# Tuning a minibinder against an iron chaperone

The starting design is a 92-residue minibinder that rests its fourth and fifth helices against an iron chaperone from Rhodobacterales. All structures here are modeled, so every effect on binding is a prediction, not a measurement.

Target sequence (possibly one domain of the protein): MSPKPTDIDSYIAAAPAHMRGALSDLRAALHADLAARGVAVDEVISYAMPGLRLPGRGPVVAGFAAWVRHCSFYPHSGGVIPLFADRIGARGHTKSALHFTPEDPIPSDLLHDMLTARLAEAGAI

Starting design: SKTKVILLMIKVLLKLAGNPKARKLLKKILKKLKKYGNENTAKEFKEVIKSVYDDTDPEDDMEDVYFDMMMDPGTQDLEDDFYMIRQIILNQ

In silico complex, binder last:
């Protein structure tokens, strides 16, 4: 059994090769969006999955993973993804996960608005 | 709760029961259900057994496990079990 990842770099390096770019692009897009609004985050591995956590032992507000057939974005809330049902369209999702692939990444404006909802819920904005 | 997470893990492992690694892990996880269960556990287990026959993808079920674990800090000691189940899915 492969060792558990200790950081996001090692998580991405161990992911399926065809998914690594999609994971790296989402990671970069999340950091870019949060930096533009002045929100600091720490990268963490939480329950063996990548996450971005508000400082001072704050909550995780964004996460992601690769699975067999898709990647997932996690706003870490059951209340965010349902707000965007019309904009999600035919993309796979659960109440807590929005699926994406290298061929169908999450649009930057949708990602921004989902982050806005989660950050407001967490009291960071 | 920890019991809910364990029950969801059992759901996933039952869907994967054709895999010998999943069957071995299922035995381990059933012991944890016995250790952490309470008077409602038998009813909840019957509901889990029924849910194995739904059409949900084991990966989606594992995303529900992940969400429940993130919402309940008392599940920290199940992190290795989550990782092992995920590795079975990814490698089988």
């Amino acid at each position: 059994m492969s060792p558990k990842p200790t950081d996001i770099d090692s998580y991405i390096a161990a992911a399926p090769a065809h998914m690594r770019g999609a994971l790296s692009d989402l990671r970069a897009a999340l950091h870019a969006d949060l930096a533009a609004r002045g929100v600091a985050v720490d990268e963490v591995i939480s329950y063996a999955m990548p996450g971005l956590r508000l400082p001072g032992r704050g909550p995780v507000v964004a996460g992601f993973a690769a699975w067999v057939r898709h990647c997932s974005f996690y706003p870490h809330s059951g209340g965010v993804i349902p707000l965007f049902a019309d904009r999600i369209g035919a993309r796979g999702h659960t109440k807590s996960a929005l699926h994406f692939t290298p061929e169908d990444p999450i649009p930057s404006d949708l990602l921004h608005d989902m982050l806005t909802a989660r950050l407001a819920e967490a009291g960071a904005i | 709760s920890k019991t809910k997470v364990i029950l969801l893990m059992i759901k996933v492992l039952l869907k994967l029961a054709g895999n010998p690694k999943a069957r071995k892990l299922l035995k381990k996880i059933l012991k944890k259900l016995k250790k952490y269960g309470n008077e409602n556990t038998a009813k909840e287990f019957k509901e889990v057994i029924k849910s194995v026959y739904d059409d949900t993808d084991p990966e989606d079920d594992m995303e529900d496990v992940y969400f429940d674990m993130m919402m309940d800090p008392g599940t920290q000691d199940l992190e290795d079990d989550f990782y092992m189940i995920r590795q079975i899915i990814l490698n089988q």

On binder helix 4, E63 hydrogen-bonds to the target's W67, S72, Y74 and H99, while Y66 and M70 lie against the target's Y47 and H76. On helix 5, Y83 meets the target's N-terminus and R86 reaches its Y11, M49 and W67. Each variant is compared with the baseline, the best design so far, and every substitution is in the binder.

## 1. E63Q and M70E

E63Q with M70E leaves computed binding about level. Glutamine keeps the hydrogen bonds to the target's W67, S72 and Y74 and trades H99 for H70, suggesting that a neutral amide can serve here. Binder E70 hydrogen-bonds to the target's S46 but loses V60. The starting design remains the baseline.

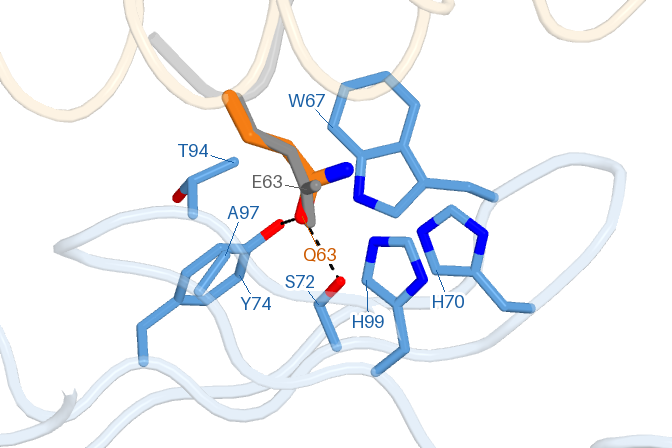
E63Q, with the old side chain gray, the new one orange, and target residues including W67, S72 and Y74 blue. The close-ups each come from a single predicted structure, whose polar contacts are dashed; the text follows the consensus of the predictions, so the two can differ.

## 2. Y83D and R86I

The pair Y83D and R86I is computed to be unfavorable. Aspartate forms a salt bridge with the target's K4 but gives up tyrosine's packing and backbone hydrogen bonds elsewhere along the N-terminus. Isoleucine keeps only the target's W67, losing Y11, M49 and A66. Both shorter side chains cover less surface, so either could be responsible.

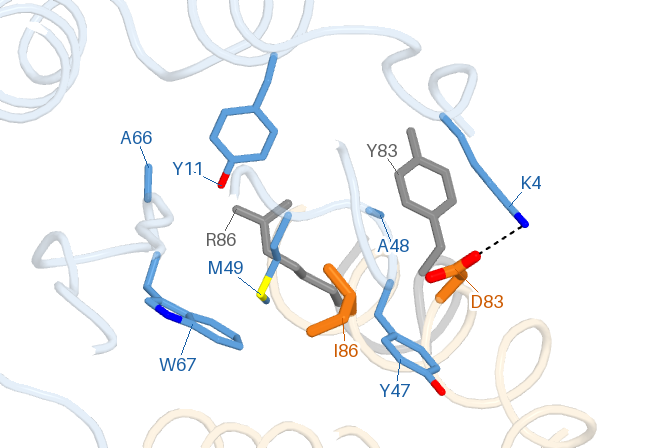
Y83D and R86I near target K4, Y11, M49 and W67.

## 3. E63K and I89V

With E63K and I89V, computed binding goes down sharply. Lysine still hydrogen-bonds to the target's S72 and H99, and adds H70, but no longer bonds to W67 or Y74. Tryptophan's ring NH needs an acceptor, which lysine cannot supply. Binder position 89 only grazes the target before and after, making the charge reversal the likelier cause.

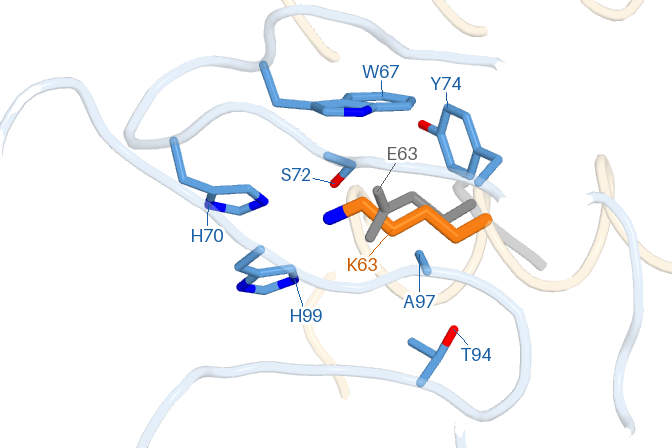
E63K among target W67, H70, S72, Y74 and H99.

## 4. D57W and R86I

D57W combined with R86I is strongly disfavored by the calculation. No reliable pose emerges, so the new contacts are unknown. The substitutions remove the acid that pairs with the target's R69 and the arginine that bonds to its Y11. R86I retains a pose in variant 2, so the bulky tryptophan may add to the damage.

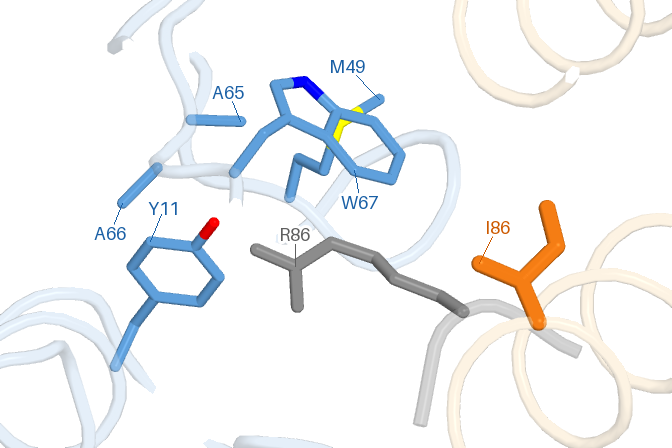
R86I beside target Y11, M49 and W67.

## 5. E59F and F67Y

The variant carrying E59F and F67Y is expected to be a weaker binder. Binder F59 packs against the target's W67, V68 and R69 but lacks glutamate's hydrogen bond to the V68 backbone. Binder Y67 keeps the target's G78 and S96 while losing S77 and K95. Either loss could matter.

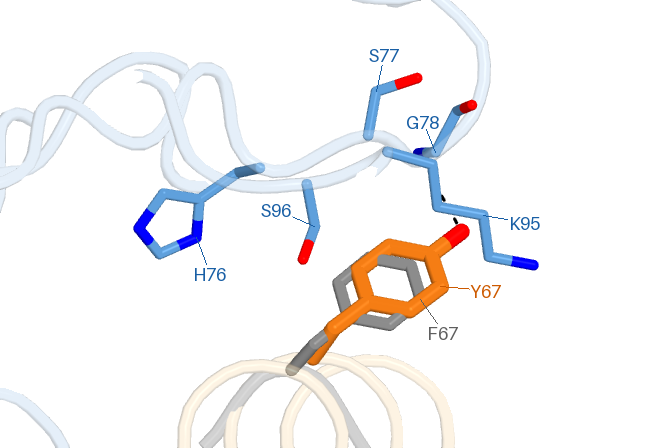
F67Y beside target S77, G78, K95 and S96.

## 6. Q76E and L90I

Q76E and L90I make little difference to predicted binding. Binder position 76 only brushes the target's Y47 in either form. At position 90, isoleucine shifts the packing from the target's W67 to V68, apparently an even exchange of hydrophobic contacts. Neither substitution is kept.

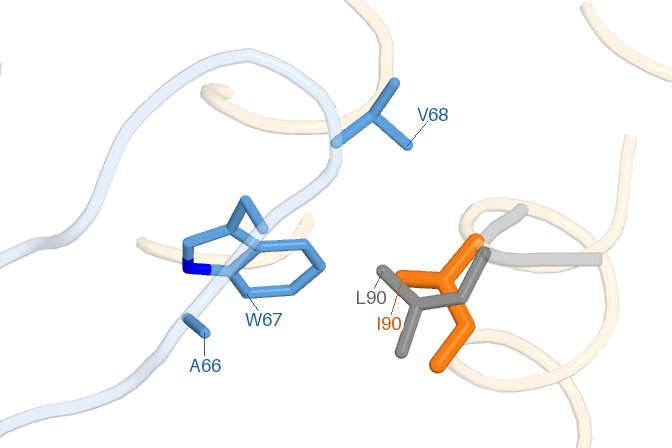
L90I near target A66, W67 and V68.

## 7. E79M and Y83D

With E79M and Y83D, the design is less likely to bind, by the model. Methionine packs against the target's Y47 as glutamate does, but binder M70 loses that contact. Aspartate now touches only the target's A48. This repeats the pattern of variant 2 and suggests that position 83 benefits from a broad ring.

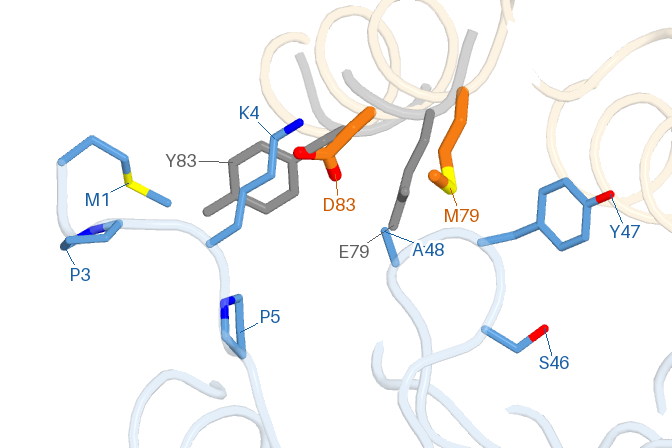
E79M and Y83D near target K4, Y47 and A48.

## 8. E63G and Y83R

Computed binding drops steeply for E63G with Y83R, and the model cannot place the binder with confidence. Glycine removes the side chain bonding to the target's W67, S72, Y74 and H99, and tends to loosen helices. Arginine would bring positive charge near the target's K4. Their effects cannot be separated.

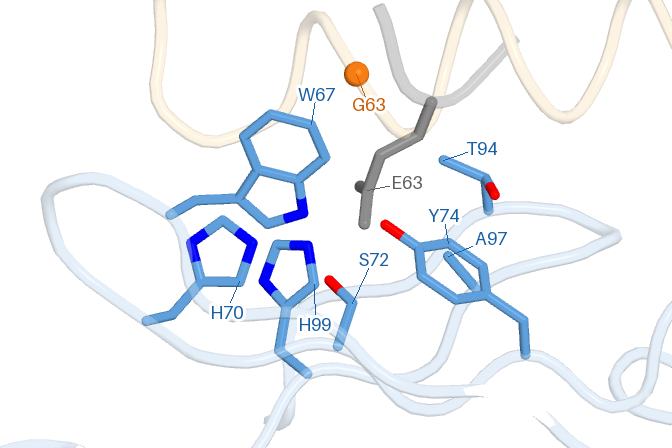
E63G at the site lined by target W67, S72, Y74 and H99.

## 9. E63Y and R86G

E63Y plus R86G is computed to be highly unfavorable, again without a dependable pose. Tyrosine may be too bulky for glutamate's polar site, and glycine has nothing with which to reach the target's Y11 or M49.

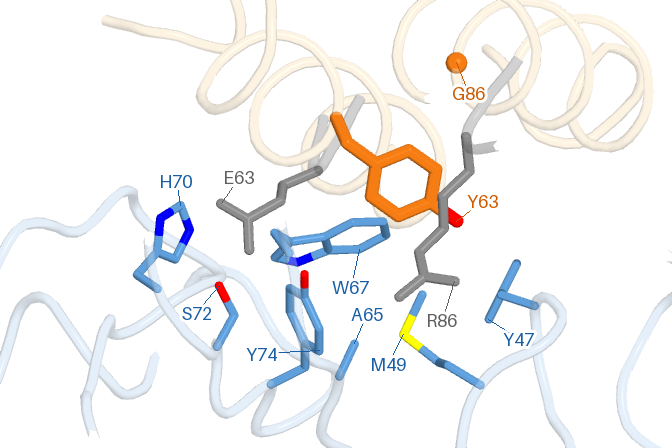
E63Y and R86G near target M49, W67, S72 and Y74.

## 10. D57S and M70L

The calculation is roughly indifferent to D57S with M70L. Serine loses the salt bridge to the target's R69, so that bridge looks dispensable. Leucine holds the target's Y47 and H76 while releasing S46 and V60, retaining the same packing partners as glutamate in variant 1. The baseline is unchanged.

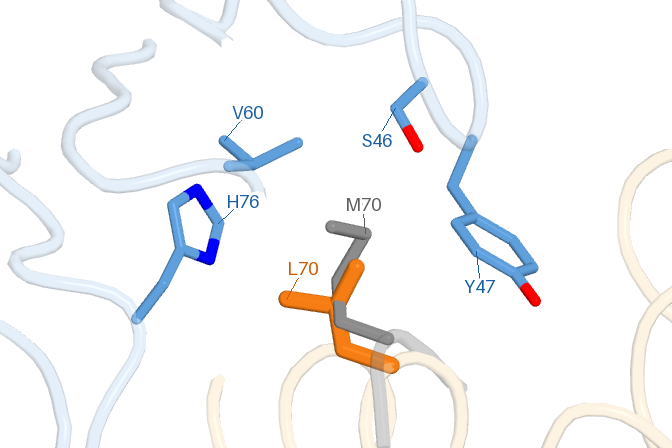
M70L among target S46, Y47, V60 and H76.

## 11. D60N and F82G

D60N together with F82G is expected to give a much weaker binder, and its placement is uncertain. Asparagine is a modest change beside the target's T94. Glycine removes a whole ring from the target's M49 and may destabilize binder helix 5, making it the more plausible cause, though neither substitution is tested alone.

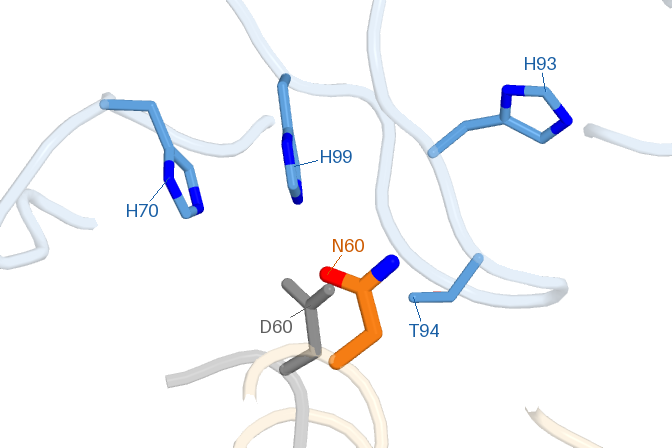
D60N near target T94 and H99.

## 12. F67Q and R86F

Computed binding holds about steady with F67Q and R86F. Glutamine swaps much of the ring's packing for hydrogen bonds to the target's T94, S96 and A97 backbone. Binder F86 loses the bonds to the target's Y11 and A66 but still covers M49 and W67. Gains and losses may cancel, and the pair is not carried forward.

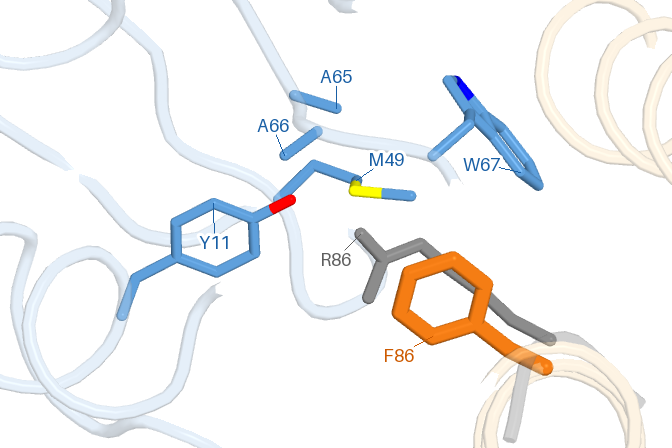
R86F beside target Y11, M49 and W67.

## 13. E63Q and Y66W

The calculation disfavors E63Q with Y66W. Tryptophan touches the same target residues as tyrosine (Y47, M49, Y74 and H76), while glutamine loses its bond to the target's W67. Since E63Q is tolerated in variant 1, the larger ring may be disturbing its neighbor, although the contacts do not establish this.

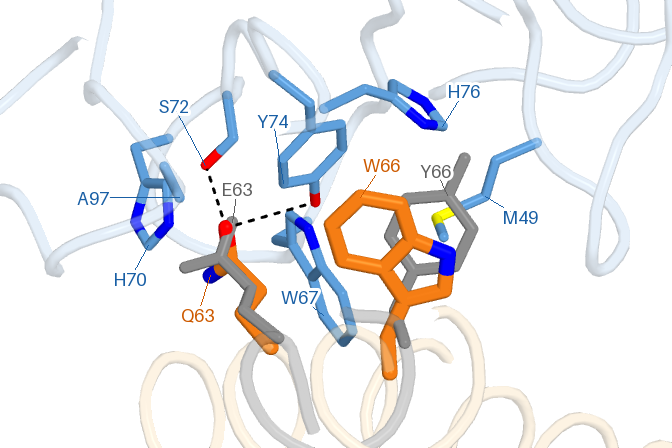
E63Q and Y66W near target M49, W67, Y74 and H76.

## 14. E59W and E63Q

E59W paired with E63Q is far less likely to bind, by the model, which finds no trustworthy pose. Like phenylalanine in variant 5, tryptophan replaces the glutamate that bonds to the target's V68 backbone. Large rings may fit poorly here, and losing two helix 4 acids could compound the problem.

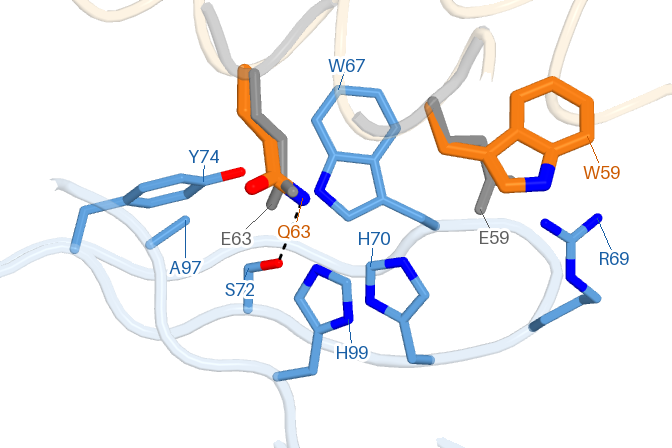
E59W and E63Q near target W67, R69, S72 and Y74.

## 15. E63L and Y83E

E63L and Y83E send computed binding far down, leaving no credible pose. Leucine cannot hydrogen-bond to the polar groups of the target's W67, S72, Y74 or H99. Glutamate, like aspartate earlier, offers no ring to the target's N-terminus. Both probably contribute.

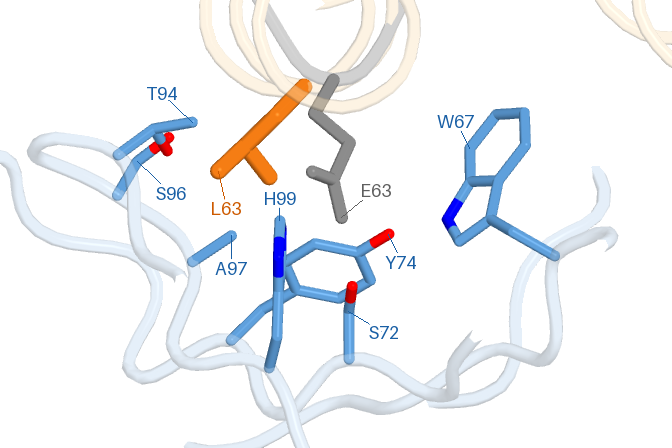
E63L laid onto the baseline's pose, among target W67, S72, Y74 and H99.

## 16. M70H and Y83W

M70H with Y83W is favored by the calculation. The binder's new histidine hydrogen-bonds to the target's S46 while still packing against Y47 and H76. Tryptophan bonds to the target's S2 backbone and spreads across P3, K4, P5 and A48; proline rings are good partners for aromatic faces. Binder E79 also gains a salt bridge with the target's K4. The credit cannot be divided, and both substitutions enter the new baseline.

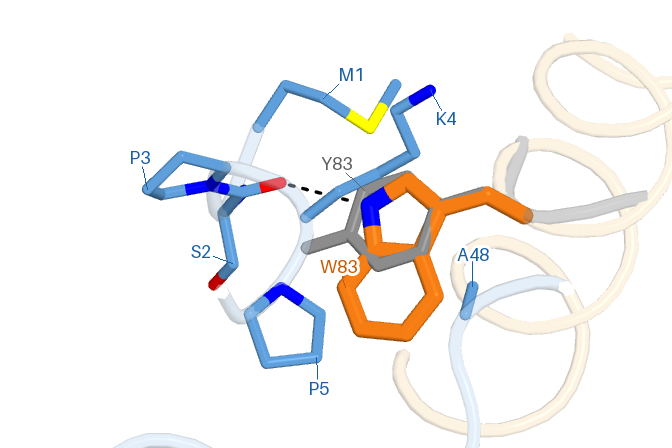
Y83W against target S2, P3, K4, P5 and A48.

## 17. P73E and R86Y

Adding P73E and R86Y is expected to make a stronger binder. Tyrosine keeps arginine's hydrogen bonds to the target's Y11 and A66 backbone, and regains the packing on M49 that was lost in variant 16. It thus combines a ring like that of variant 12 with a polar tip. Binder E73 makes no lasting contact, but nearby T75 now bonds to the target's Y47, so the loop may help too. This variant becomes the baseline.

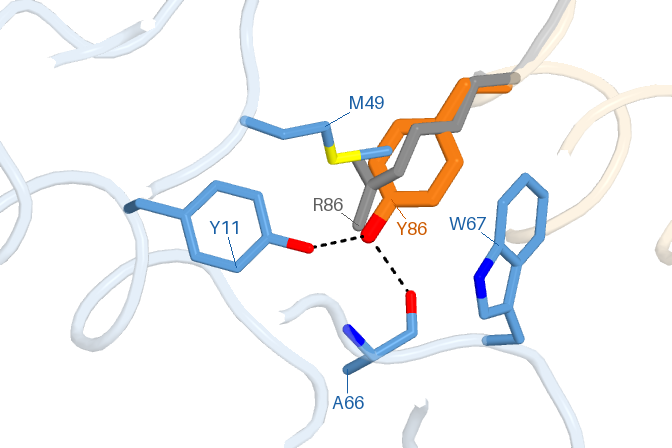
R86Y among target Y11, M49, A66 and W67.

## 18. W83Q and L90I

Against this baseline, W83Q with L90I is computed to be unfavorable. Glutamine retains the target's K4 and A48 but loses S2, P3 and P5. Isoleucine only skims the target's W67 and V68. L90I is tolerated in variant 6, so the missing ring is the likelier explanation. Neither substitution is kept.

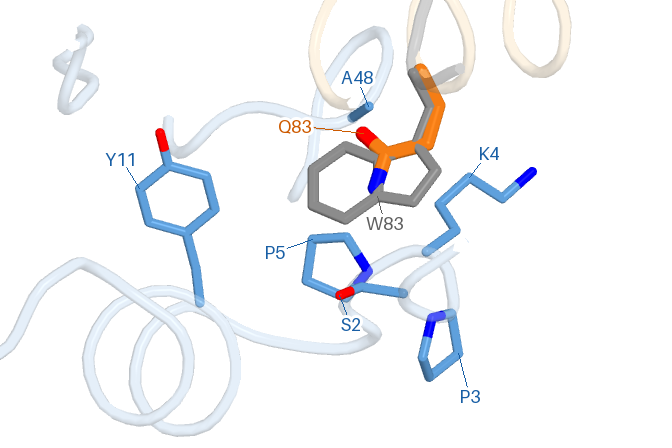
W83Q beside target S2, P3, K4, P5 and A48.

## The resulting design

The best design overall is variant 17, carrying M70H, P73E, Y83W and R86Y. Its interface is modeled with confidence, and it is expected to be a much stronger binder than the start.

Final design: SKTKVILLMIKVLLKLAGNPKARKLLKKILKKLKKYGNENTAKEFKEVIKSVYDDTDPEDDMEDVYFDMHMDEGTQDLEDDFWMIYQIILNQ

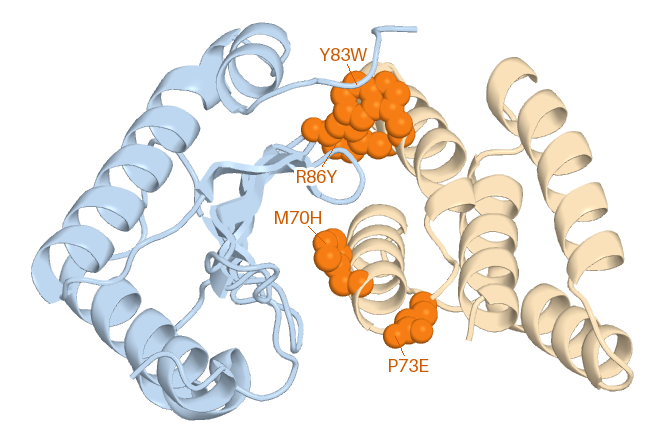
The final complex, with the target pale blue, the binder pale orange, and side chains that differ from the start as orange spheres.

## What this target wants

Because substitutions come in pairs, these preferences are inferences. On binder helix 4, the predictions favor a hydrogen-bond acceptor at position 63, facing the target's W67, S72 and Y74: glutamate, with glutamine sometimes tolerated. They also favor keeping binder E59, Y66 and F67. Position 70 is more permissive, with histidine offering both packing and a bond to the target's S46.

On helix 5, the predictions favor aromatic side chains: F82 against the target's M49, tryptophan at 83 along its N-terminus, and tyrosine at 86, which packs against M49 and W67 while bonding to Y11 and A66.

They disfavor variants with lysine, leucine or tyrosine at binder position 63, large rings at 57 or 59, tryptophan at 66, a non-aromatic residue at 83, isoleucine at 86, or glycine in place of an interface helix's side chain.